User: The target is an HTH hxlR-type domain-containing protein from Pseudomonadota: MSKLFDITLREDRVLLDLLGDKWTILVFGSLCDHQGRRRFNAIRRDISGISQKSLIQCLRRLERNGLVKRHVIDTAPLGVEYSFTELGRTLNEPVSSLLAWTAAYGGAVRAAQNAHDERISTFEQRDSRQSA

The starting nanobody, numbered sequentially along its chain, is: QVQLVESGGGLVQPGGSLRLSCAASGFTFDDYIMYWVRQAPGKGPEWLSHMDGYDGDIKYTDSVKGRFTISRDNAKNTLYLQMNSLKPDDTAVYYCVAAPAYDDDKVYWGQGTQVTVSS

How does it sit?

Advisor: Every structure and outcome here is predicted, not measured. The binder's CDR1 residues I33 and Y35 rest on target V72, also reaching V80 and L78 respectively. Framework W47 and CDR2's H50 hydrogen-bond to target D74, while binder D52 forms a salt bridge with R70. In CDR3, Y102 lies against the target's helical F40 and I56, and D104 and D105 hydrogen-bond to N41.

User: Is Y54W, in CDR2, an upgrade?

Advisor: No, more of a predicted sidegrade. Tryptophan still leans on target R60 and R70 but loses tyrosine's hydrogen bond to E63. New bonds elsewhere, including binder D55's salt bridge to R70, may compensate. The starting design remains the current lead.

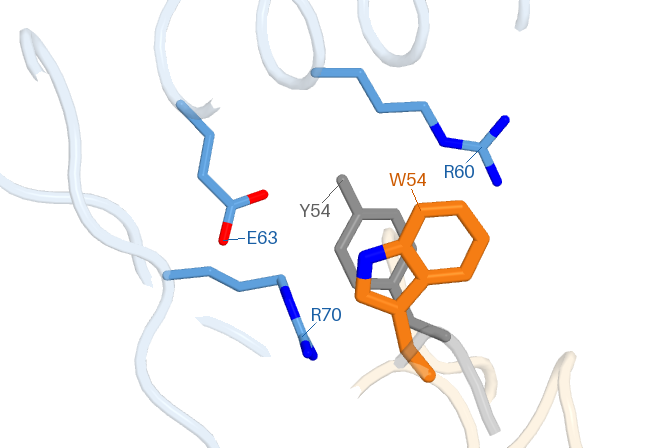
Y54W beside target R60, E63 and R70, with the old side chain gray, the new one orange and target residues blue. Throughout, dashed lines are the polar contacts of just the one model drawn; the text counts only contacts that most of the models share.

User: How would Y54W+A99G+Y102E change the interaction?

Advisor: It is predicted to weaken it greatly, leaving no reliable placement. In the lead, CDR3's A99 touches target L78 and Y102 covers F40 and I56. Glycine might loosen that loop, but the replacements can't be separated here.

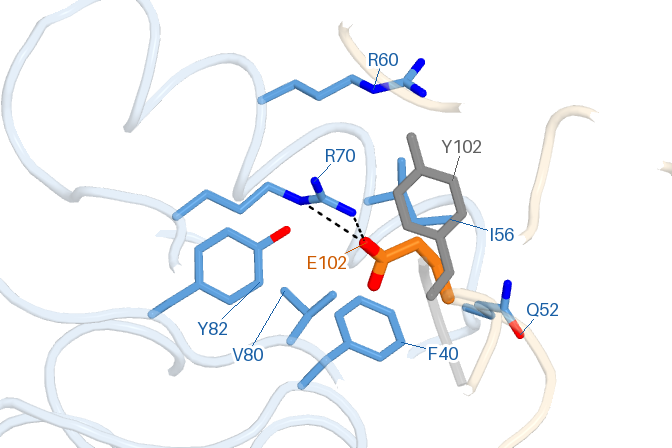
Y102E with target F40, I56 and R70.

User: Does Y54Q+V97E+D104A show enhanced affinity over the current lead?

Advisor: No, predicted affinity is greatly diminished, and the binder finds no settled position. Alanine cannot make D104's side-chain hydrogen bonds, and V97E puts a charge near target L78, which valine only grazed. Either could matter, as could losing Y54's ring.

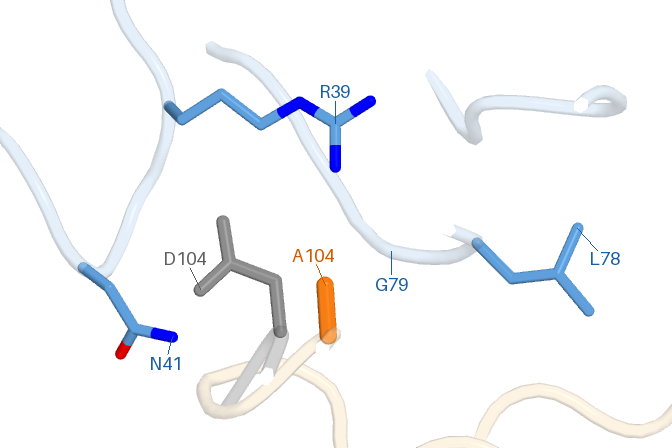
D104A near target R39 and N41.

User: Is Y102E alone an upgrade?

Advisor: No, a sidegrade in the predictions. Glutamate keeps tyrosine's contacts with target F40 and I56 and adds a salt bridge to R70, so a ring seems dispensable here.

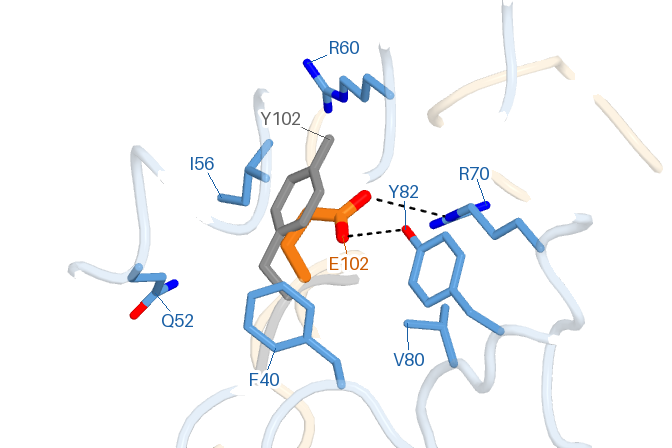
Y102E among target F40, I56, R60 and R70.

User: How would Y35L change the interaction?

Advisor: It likely wouldn't change predicted binding. Leucine keeps target L78 but gives up V72 and the hydrogen bond to I73's backbone. Gains elsewhere, such as a salt bridge from binder D31 to R60, may offset that.

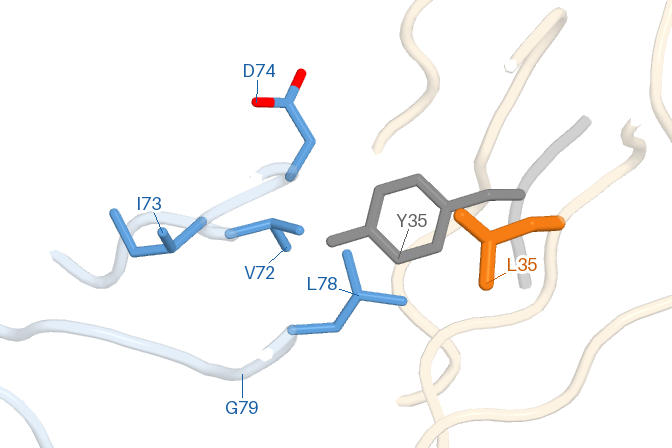
Y35L beside target V72, I73 and L78.

User: Does D52G enhance affinity?

Advisor: No, predicted affinity falls sharply, with no dependable binding arrangement. Aspartate paired with target R70 and touched V72, and glycine has no side chain for either job.

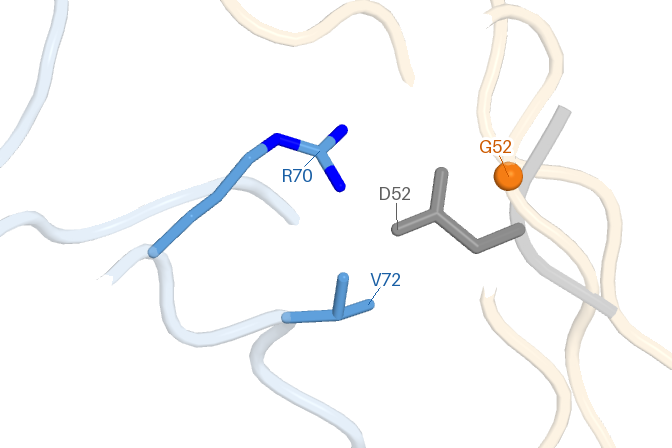
D52G with target R70 and V72.

User: Is I33R an upgrade?

Advisor: No, a large predicted downgrade, without a credible docking. Isoleucine sat against V72 and V80 on the target's strands, a greasy surface that probably suits a long, charged arginine poorly.

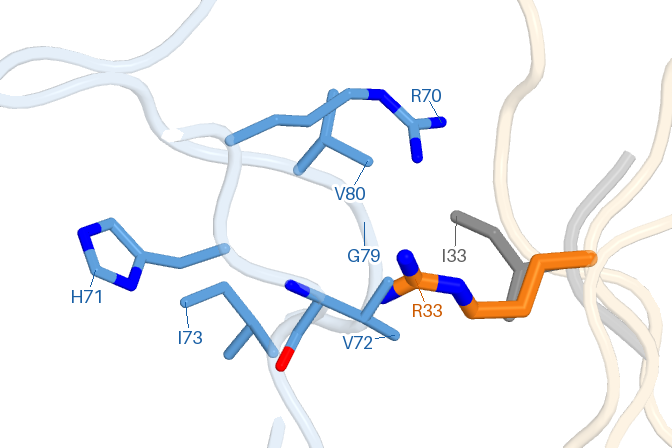
I33R near target R70, V72 and V80, with the variant overlaid on the earlier design's pose.

User: How would D52I change the interaction?

Advisor: It is expected to weaken it, again leaving the placement uncertain. Isoleucine could touch target V72 but cannot form the salt bridge to R70. Together with glycine's result, this suggests the charge matters.

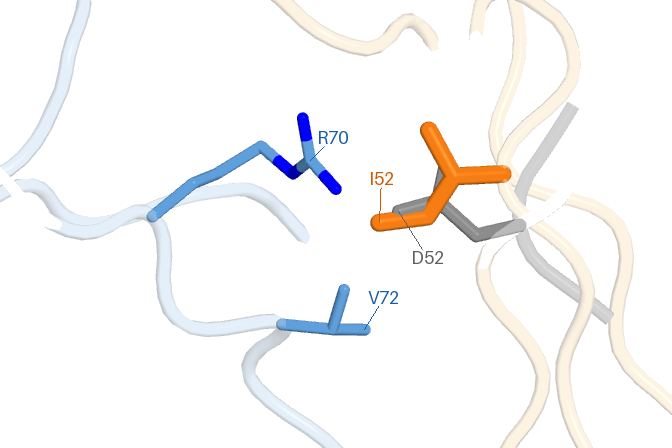
D52I beside target R70 and V72.

User: Does D103I, in CDR3, enhance affinity?

Advisor: Yes, predicted affinity is enhanced. Aspartate only brushed target F40 and N41, whereas isoleucine nestles against F40, Q52 and I56, probably a better match for this largely nonpolar helical patch. Binder Y102 shifts from F40 toward R60, and D55 and A101's backbone engage R70. This variant becomes the current lead.

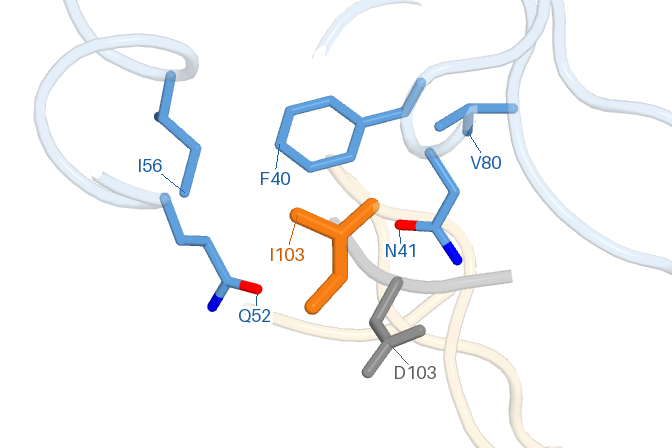
D103I among target F40, N41, Q52 and I56.

User: Is A101Q an upgrade on that?

Advisor: No, a predicted downgrade. Glutamine hydrogen-bonds to target R70, as alanine did through its backbone, but binder D55 loses its R70 salt bridge and I103 loses Q52. The longer side chain may disturb its neighbors' fit.

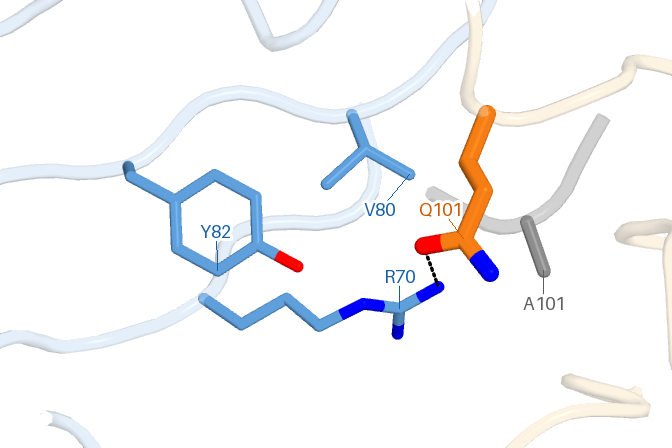
A101Q near target R70, V80 and Y82, with the old binder overlaid on the new pose.

User: How would Y35P+P100H+Y102F change the interaction?

Advisor: It would weaken predicted binding. Proline at 35 keeps target L78 but loses V72, D74 and the bond to I73. Histidine at 100 merely skims V80, as proline did. Phenylalanine at 102 loses I56 and the hydrogen bond to R60, and binder H50's bond to D74 also goes. No single replacement can be blamed.

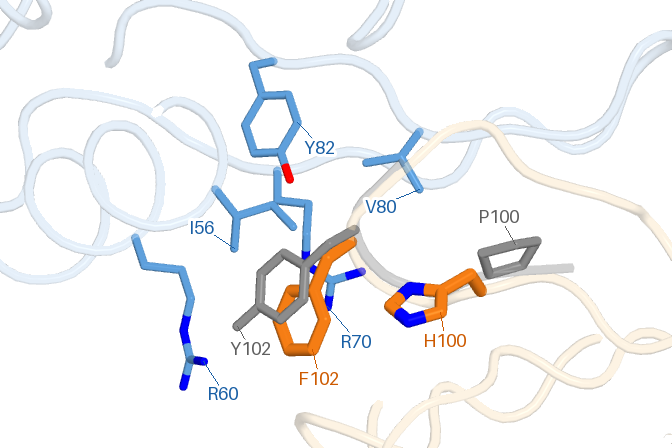
Y102F and P100H with target I56, R60, R70 and V80.

User: Does D55L+I103M+V107H enhance affinity?

Advisor: No, predicted affinity is much diminished, and no convincing complex emerges. Together they remove the charge D55 offers target R70, alter the residue against F40, Q52 and I56, and put a polar ring where CDR3's V107 met L78. Their separate effects are unknown.

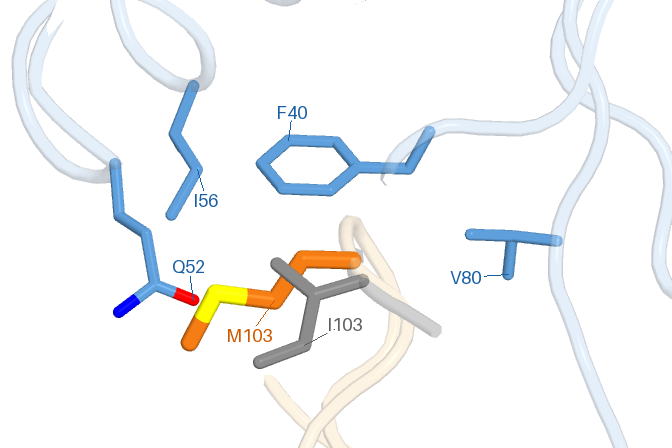
I103M beside target F40, Q52 and I56.

User: Is I103F an upgrade?

Advisor: Yes, a predicted upgrade, and the new current lead. Phenylalanine meets the same target residues, F40, Q52 and I56, so its broad ring presumably covers them more fully. Binder D52 regains contact with V72, though D104 loses a backbone hydrogen bond to N41.

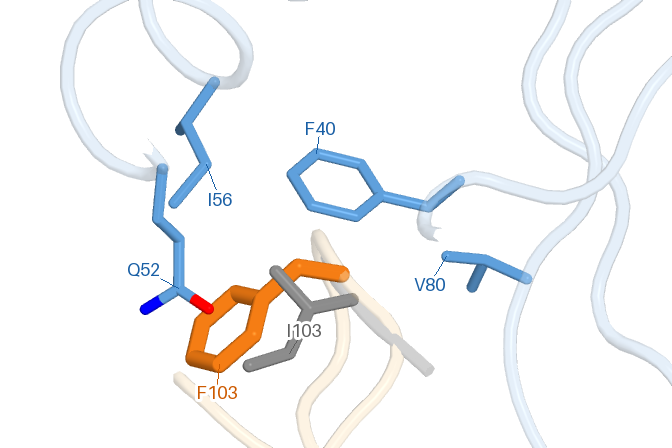
I103F with target F40, Q52 and I56.

User: How would Y54W+D57E+V107I change the interaction?

Advisor: It is modelled as weakening it. Tryptophan presses on target R60 and R70, which Y54 now only grazes. In CDR2, E57 just reaches V72 where aspartate had no steady partner, and I107 keeps valine's contact with L78. These contacts don't explain the decline.

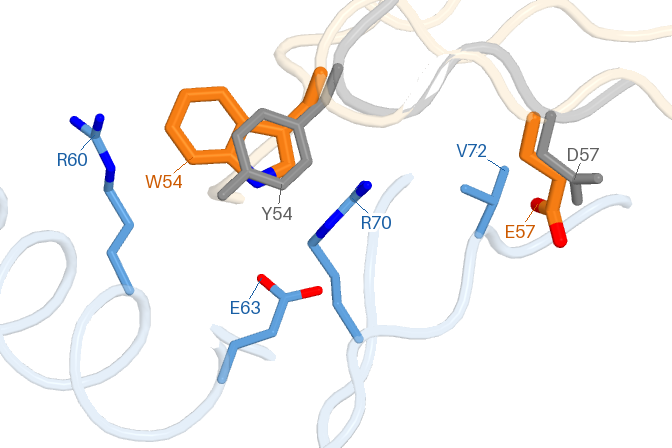
Y54W and D57E near target R60, R70 and V72.

User: Does Y54W alone enhance affinity over this lead?

Advisor: No, predicted affinity is diminished. Tryptophan rests against target R60 in place of tyrosine's light touch on R60 and R70, which offers no clear cause. The same replacement was neutral in the first round, so its effect appears to depend on the surrounding design.

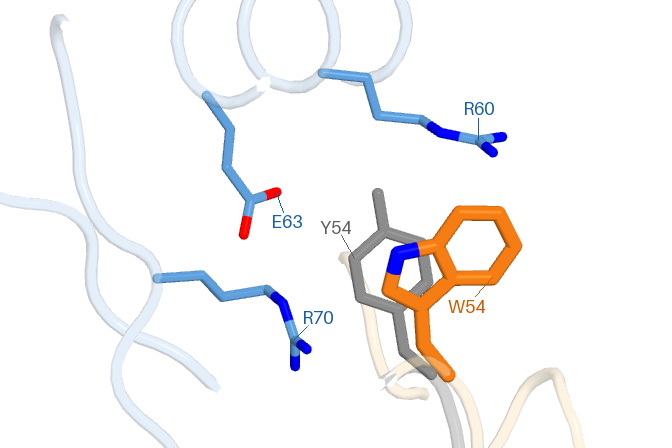
Y54W with target R60, E63 and R70.

User: Is I33V+Y35N+Y102L an upgrade?

Advisor: Yes, the predictions make it an upgrade, and it becomes the current lead. Valine keeps target V72. Asparagine only brushes D74 and L78, giving up tyrosine's V72 contact and bond to I73. Leucine adds I56 while retaining R60 and the backbone hydrogen bond to Y82. Smaller side chains may let the loops seat better, but the credit belongs to the set.

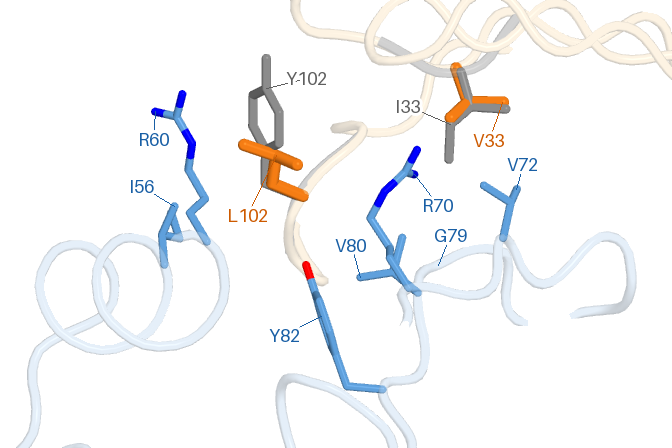
Y102L and I33V with target I56, R60, V72 and Y82.

User: How would F103L change the interaction?

Advisor: It would greatly weaken predicted binding. Leucine keeps target Q52 but loses F40 and I56. Binder H50, D55 and D104 also lose bonds to D74, R70 and F40's backbone, respectively. Being nonpolar seems insufficient here, with size and shape likely mattering too.

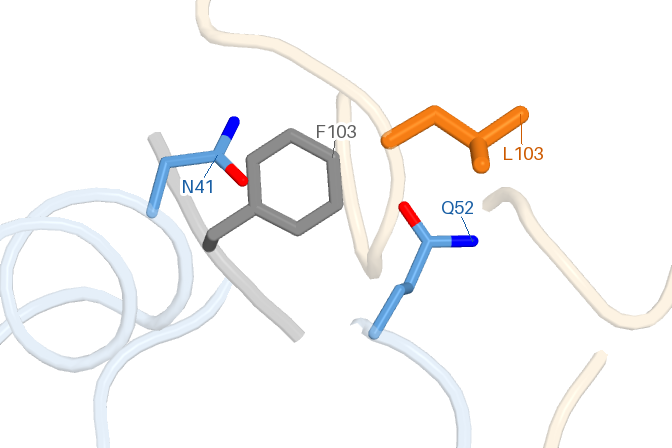
F103L near target N41 and Q52, with the old binder overlaid on the new pose.

User: Which design is best overall, and what does this target want?

Advisor: The best carries I33V+Y35N+Y102L+D103F. It is predicted to bind far better than the start, with moderate confidence in its interface: QVQLVESGGGLVQPGGSLRLSCAASGFTFDDYVMNWVRQAPGKGPEWLSHMDGYDGDIKYTDSVKGRFTISRDNAKNTLYLQMNSLKPDDTAVYYCVAAPALFDDKVYWGQGTQVTVSS

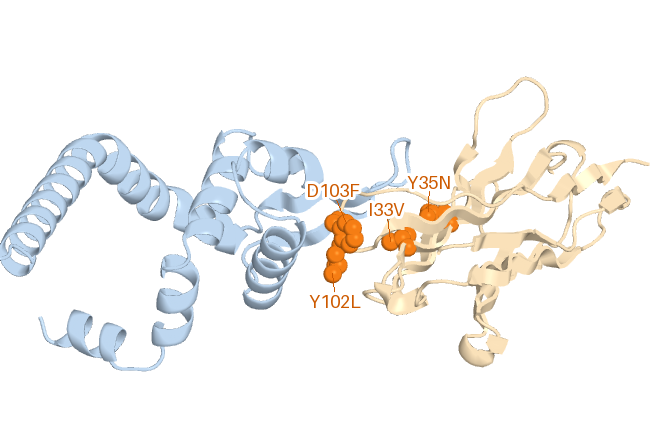
The whole final complex, with the target pale blue, the binder pale orange and side chains that differ from the start as orange spheres.

The predictions favor phenylalanine at binder position 103, against target F40, Q52 and I56, with L102 alongside on I56 and R60. They favor acidic D52 and D55 around target R70, which also bonds to A101's backbone. Modest nonpolar side chains suit the target's V72, met by V33, and L78, met by V97 and V107. Binder W47 and H50 hold D74, while D104 pairs with R39 and hydrogen-bonds to the backbone of F40, N41 and V80. Positions 35 and 102 appear more forgiving and need no aromatic ring.

The predictions argue against removing the acid at 52, placing arginine at 33 or glutamine at 101, trading F103 for leucine, and, once F103 is present, enlarging Y54 to tryptophan.